Student: A phenylalanine sits among lysines and leucines near the N-terminus of our target, a holin. How does the minibinder meet it?

Target: MKKKLKHFFLETKTGKWIMKSLAVLNTLEGVIHLVVAGVGAWGLIDIQAYDIRAWTPVVENFIFGIFSILTGYALGSTGHHHG

Starting binder: SLAAVITALLLIPLVIVLVVLLDDASEEEIQIWYDSFRARLRSYGFSDEDTEEIVSRTREIKDGDDDSDDEAVRRFEETAALIARKAKEVAEAN

This is the structural model for those sequences.
């Protein structure tokens, strides 16, 4: 059973600090990926480069950015209850 | 290196999410998180072999039915160390 791991990350002061720090890091990384995707898309549109190989990094950054932000949200939402 | 440290710090949280936070999630939700974990590992340059090893180790922690909480902690620490070691190898290859 993973009770010790859950207790450490969710209940101890050190674990909560780690979770918050990792939440911030992952959210920031996600924002960076979205900015890279946006700048990349803008540049490709500006030079009218519509080749699928040119656009693959843009799509990848967008997807990874979204998921990194979701990871940060999950880490930062520890202990929340609905009612 | 700095790149390896940053890579590990962005990958280890996914192990935490899968193992600690998604304990009651449905199999579909868990699979989406595993697929996203694989995609992120590959995007950082991990080989398919290393990617599947790391995912398998994470699954062993999550699905393990150990009687000892110390075993789960040990497996987590081993998985985090594996991620850090492989991140260092990827960073040095670039």
């Amino acid at each position: 059973m993973k009770k010790k791991l859950k207790h450490f990350f969710l209940e101890t002061k050190t674990g909560k600090w780690i979770m918050k720090s990792l939440a911030v890091l992952n959210t920031l990384e996600g924002v960076i990926h979205l900015v890279v995707a946006g700048v990349g898309a803008w540049g490709l549109i500006d030079i009218q480069a519509y080749d699928i190989r040119a656009w693959t990094p843009v799509v990848e950054n967008f997807i990874f950015g979204i998921f990194s932000i979701l990871t940060g949200y999950a880490l930062g939402s520890t202990g929340h209850h609905h009612g | 290196s700095l790149a390896a440290v940053i890579t590990a710090l962005l990958l280890i949280p996914l192990v935490i999410v899968l193992v600690v936070l998604l304990d009651d999630a449905s199999e579909e939700e868990i699979q989406i998180w595993y697929d996203s974990f694989r995609a992120r590992l590959r995007s950082y340059g991990f080989s398919d072999e290393d990617t599947e090893e790391i995912v398998s180790r994470t699954r062993e922690i999550k699905d393990g039915d150990d009687d000892s909480d110390d075993e789960a902690v040990r497996r987590f620490e081993e998985t985090a160390a594996l991620i850090a070691r492989k991140a260092k190898e990827v960073a040095e290859a670039n």

Tutor: That is target F9, and binder I16, V20 and F76 gather around it. Binder helices 1 and 2 cover a largely hydrophobic helical surface, while acidic side chains meet the target's N-terminal lysines. All structures and changes in binding here are computed, not measured.

Student: With the start as the incumbent, what about L to F at position 21 with K to L at position 62?

Tutor: The variant ranks lower. Binder L21 in helix 1 nestles against target M19, A74, L75 and T78, and K62 in helix 3 makes a backbone hydrogen bond with target K2. A rigid ring may fit less well, but the variant has no reliable pose, and neither mutation is isolated.

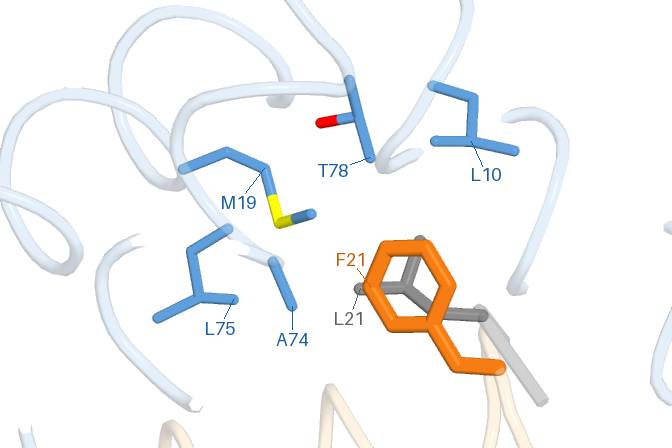
L to F at position 21 near target M19, A74, L75 and T78, with the old side chain gray, the new one orange and target residues blue. In every panel, a dashed line is a polar contact in that particular model; the description keeps to bonds found in a majority of the models.

Student: And R to L at position 40?

Tutor: A large predicted loss. From helix 2, binder R40 hydrogen-bonds to target N26 and T71 and rests against S68. Leucine's placement is uncertain, but its side chain cannot make those bonds, which probably explains the cost.

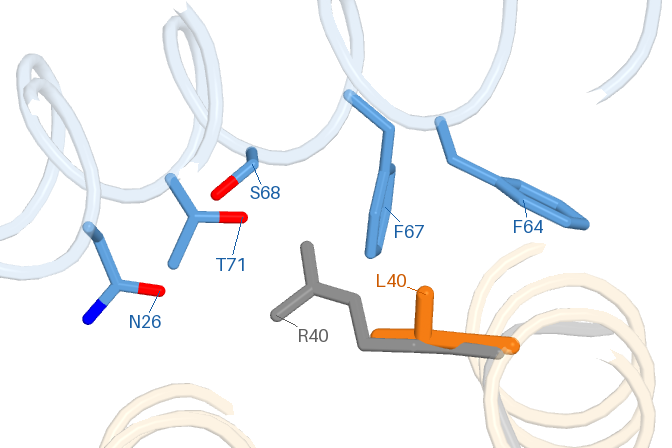
R to L at position 40, beside target N26, S68 and T71.

Student: How about P to N at position 13 with S to E at position 43?

Tutor: That is predicted to bind worse. Binder P13 in helix 1 lies against target L22 and L75, and S43 in helix 2 against target F64. An amide or a charge may sit awkwardly there, though the modelled complex is too doubtful to tell.

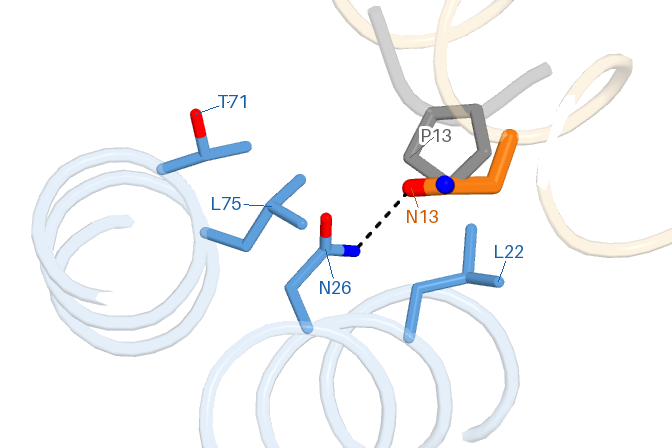
P to N at position 13, among target L22, N26, T71 and L75.

Student: What does A to G at position 39 do?

Tutor: The ranking is about level, so the incumbent stays. Either residue at this helix 2 position only grazes target F64, suggesting that the methyl group adds little here.

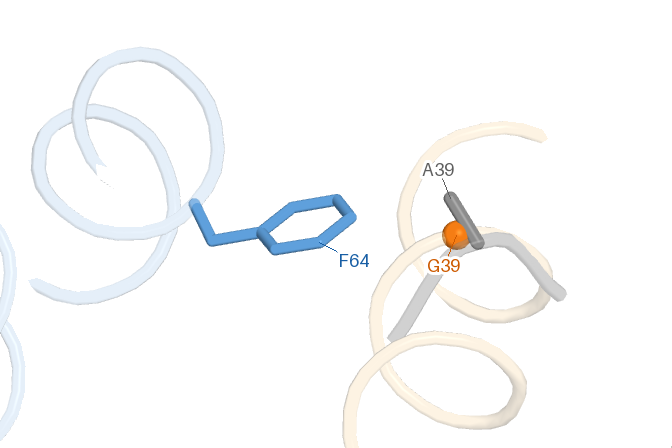
A to G at position 39, next to target F64.

Student: V to E at position 20, together with D to W at position 69?

Tutor: It ranks far lower, with no dependable pose. Binder V20 in helix 1 tucks against target K6, F9 and L10. D69 in helix 4 hydrogen-bonds to the backbone of target K3 and touches K4. Burying a charge or losing that bond could each be costly.

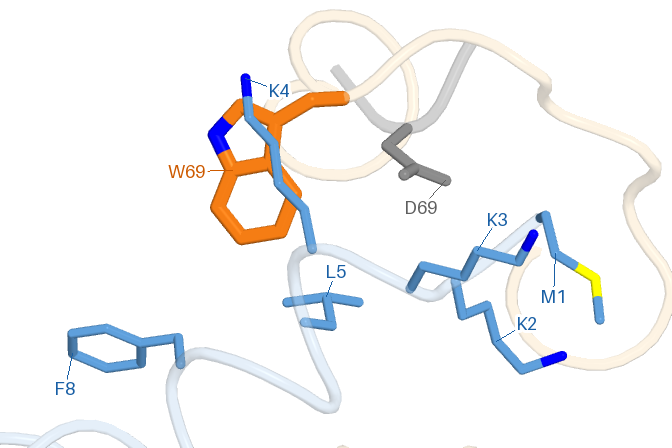
D to W at position 69, overlaid on the incumbent's pose near target K3, K4 and F8.

Student: What about P to I at position 13 and V to L at position 20?

Tutor: Predicted binding is much worse. Both mutations keep helix 1 hydrophobic but add bulk, one facing target L22 and L75, the other K6, F9 and L10. Crowding is plausible, although the new contacts cannot be trusted.

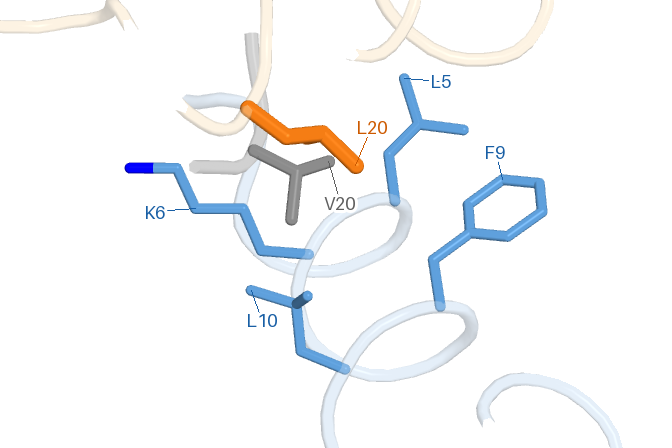
V to L at position 20, facing target K6, F9 and L10.

Student: And I to Y at position 16?

Tutor: This variant falls far below the incumbent. Binder I16 in helix 1 sits against target F9 and M19. No clear pose emerges for tyrosine, whose long ring and hydroxyl may not suit that nonpolar space.

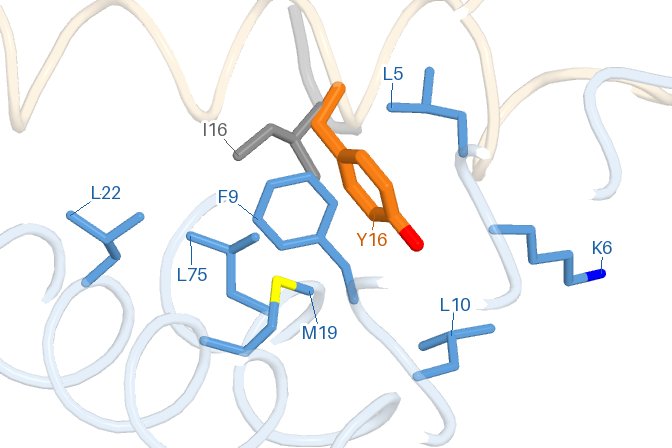
I to Y at position 16, with target F9, M19 and their neighbours.

Student: How does V to Y at position 20 fare with D to R at position 23?

Tutor: It brings a large predicted loss and an unsettled pose. Binder D23, in a loop, forms salt bridges with target K2 and K6, which arginine would be expected to repel. Tyrosine may also overfill valine's place beside target F9, so the blame cannot be divided.

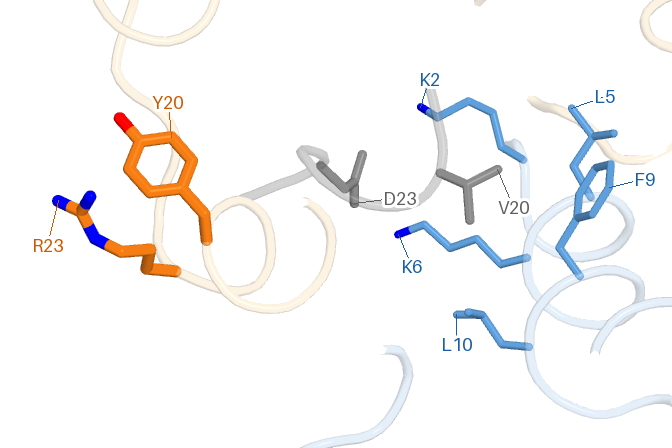
V to Y at position 20 and D to R at position 23, overlaid on the incumbent's pose near target K2, K6, F9 and L10.

Student: What about D to L at position 67?

Tutor: It ranks far higher and becomes the incumbent, so L67 carries forward. Binder D67, in a loop, has no steady partner on the target. Leucine merely brushes target M1, and binder A72 loses its contact with target K2. These contacts do not explain so large a predicted gain.

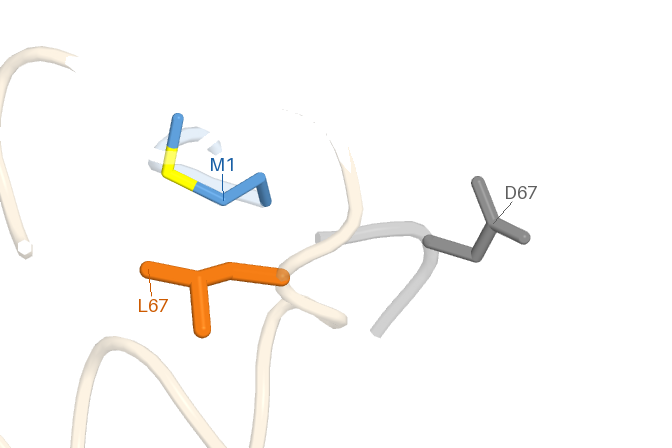
D to L at position 67 near target M1, with the earlier binder overlaid on the variant's pose.

Student: Then I to F at position 61 with D to Q at position 69?

Tutor: Much worse predicted binding. In helix 3, binder I61 skims target K2 and L5, whereas F61 presses against M1 and L5. Binder Q69 contacts target K4 and F8 and hydrogen-bonds to H7, but gives up the K3 backbone bond. Helix 1 also trades contacts: I16 gains target L75 while V17 loses it, for example. The new interactions apparently do not repay the disturbance.

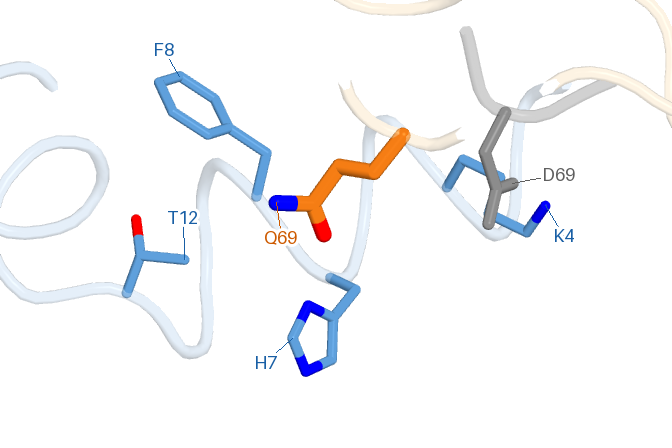
D to Q at position 69 near target K4, H7 and F8, with the earlier binder overlaid on the variant's pose.

Student: And V to Q at position 20 alone?

Tutor: It ranks far lower. The incumbent's V20 lies against target K6 and L10, while glutamine yields no credible pose. This mutation isolates the position and suggests that a longer, polar side chain is a poor match.

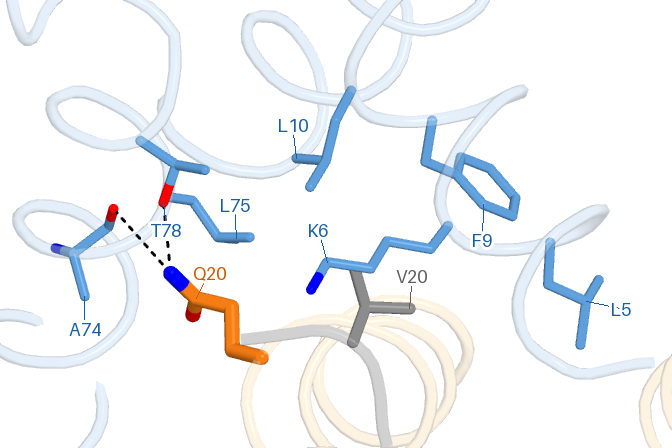
V to Q at position 20, near target K6, F9 and L10.

Student: What happens with F to V at position 76?

Tutor: A large predicted loss follows. Binder F76 reaches from helix 4 to target L5 and F9. Valine is probably too short to do that, though its arrangement is unresolved.

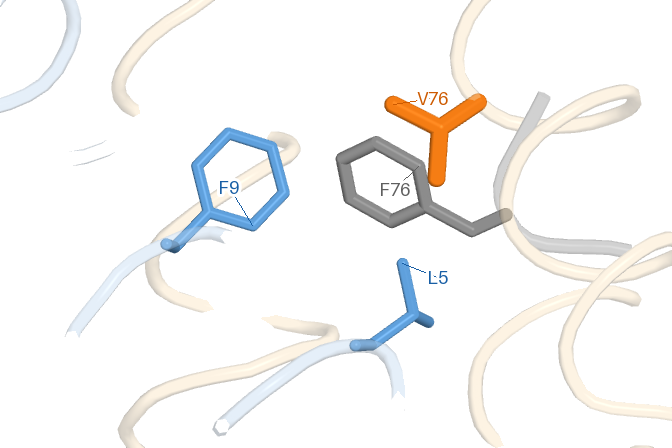
F to V at position 76, opposite target L5 and F9.

Student: And D to E at position 70 with F to L at position 76?

Tutor: That also ranks far lower, without a trustworthy pose. Binder D70 in helix 4 forms a salt bridge with target K4. Glutamate keeps the charge but changes the reach, and leucine removes the ring beside target L5 and F9. Either could matter.

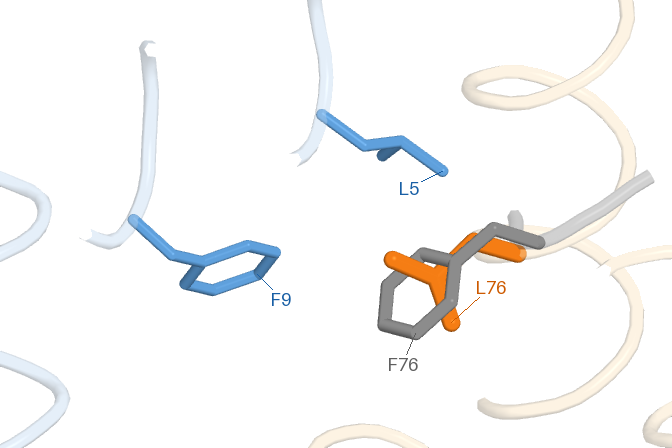
F to L at position 76, beside target L5 and F9.

Student: How about I to T at position 16 with K to R at position 62?

Tutor: It is predicted to bind far worse. Binder K62 only grazes target K2 in this incumbent, while I16 contacts F9 and M19. The smaller, polar threonine is thus the likelier cause, but the mutations are paired and the pose is doubtful.

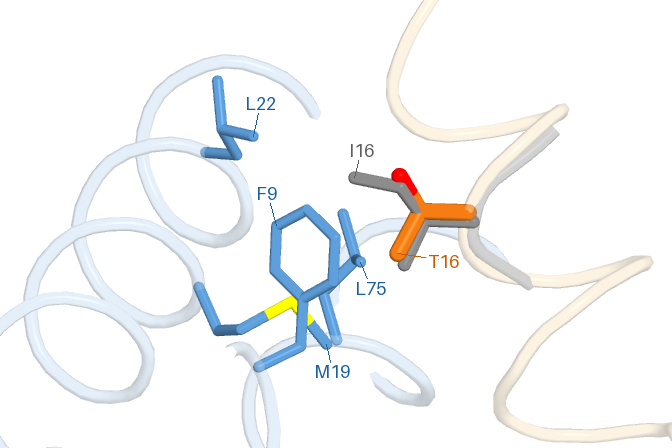
I to T at position 16, near target F9, M19, L22 and L75.

Student: V to A at position 20, plus Y to N at position 44?

Tutor: The variant ranks much lower. Binder A20 keeps just a faint touch on target K6 and misses L10. In helix 2, N44 loses tyrosine's light contact with target E29. Binder L21 swaps target A74 for L10, and V19 lets go of K2. Thinner packing may be responsible.

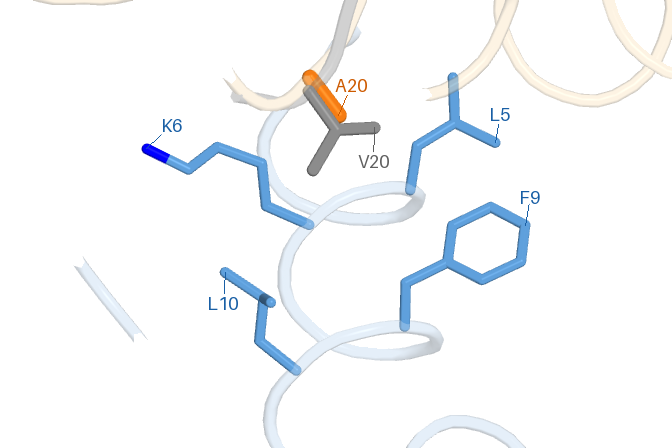
V to A at position 20, facing target K6, F9 and L10.

Student: What of P to Y at position 13 with D to W at position 69?

Tutor: The predicted loss is large. Tyrosine may crowd target L22 and L75, and tryptophan cannot reproduce aspartate's bond to the target K3 backbone. With no firm pose, both explanations are inferences.

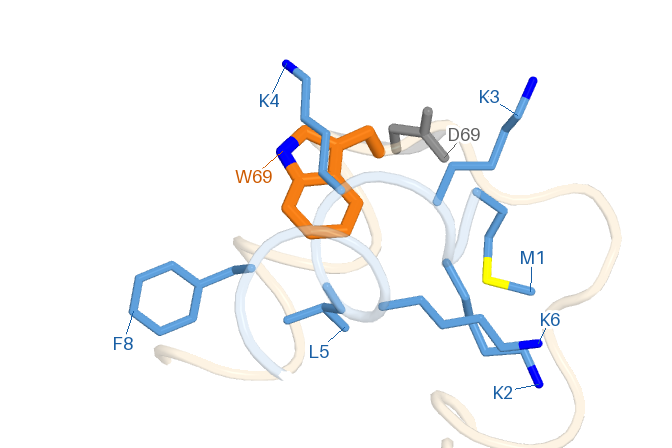
D to W at position 69, overlaid on the incumbent's pose beside target K2, K3 and K4.

Student: And P to S at position 13 with S to Q at position 43?

Tutor: A predicted gain, and both mutations join the incumbent. Binder S13 exchanges proline's contacts with target L22 and L75 for a hydrogen bond to N26. Q43 lies against target F64, as serine did. A small hydroxyl and an uncharged amide may suit these spots, but neither earns the credit alone.

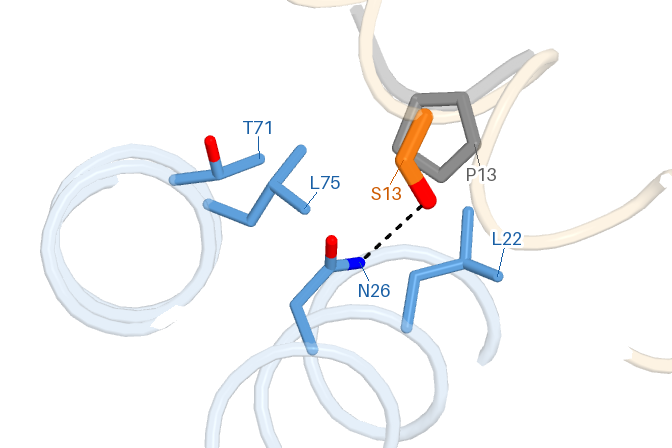
P to S at position 13, among target L22, N26, T71 and L75.

Student: What about K to D at position 62 with D to F at position 69?

Tutor: It ranks lower. Binder D62 replaces a backbone hydrogen bond to target K2 with a salt bridge, but D23 loses its own bridge to that lysine. F69 touches target K4 without bonding to K3, and binder V20 loses target L10. The new charge pair may simply displace an existing one.

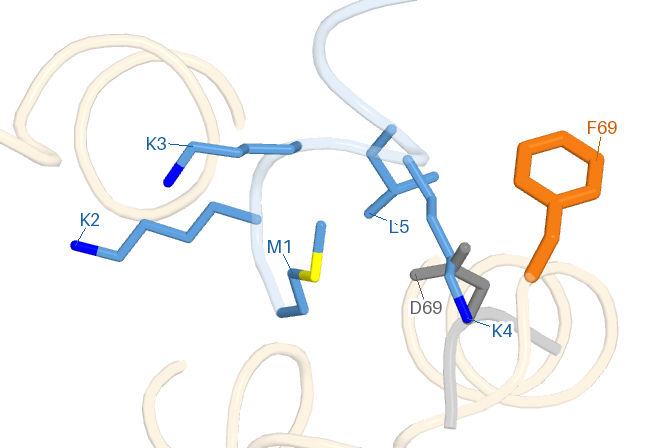
D to F at position 69, near target K2, K3 and K4.

Student: Which design ranks highest overall?

Tutor: The one combining D to L at position 67, P to S at position 13 and S to Q at position 43. It is predicted to bind far better than the start, with a confidently modelled interface.

Final binder: SLAAVITALLLISLVIVLVVLLDDASEEEIQIWYDSFRARLRQYGFSDEDTEEIVSRTREIKDGDDLSDDEAVRRFEETAALIARKAKEVAEAN

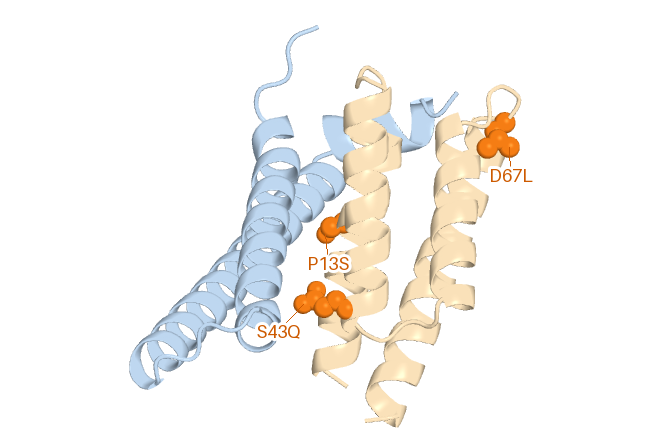
The final complex, with the target pale blue, the binder pale orange and side chains that differ from the start as orange spheres.

Student: So what does this target want from a binder?

Tutor: The predictions favor closely fitted hydrophobic side chains around target F9: binder I16, compact V20 and aromatic F76, with L21 against nearby M19 and L75. They favor acidic D23 and D70 opposite the target's lysines, and D69 at the K3 backbone, though that evidence comes from paired mutations.

Farther along, they favor hydrogen bonding. In the final model, binder R40 bonds to target S68 and the F64 backbone, S13 to N26, and Y44 to E29, while Q43 rests on F64. Leucine is preferred to aspartate at binder position 67, for unclear reasons. The predictions argue against resizing or adding polarity to the residues around target F9, removing R40's polar head, or putting large rings at positions 13 and 69.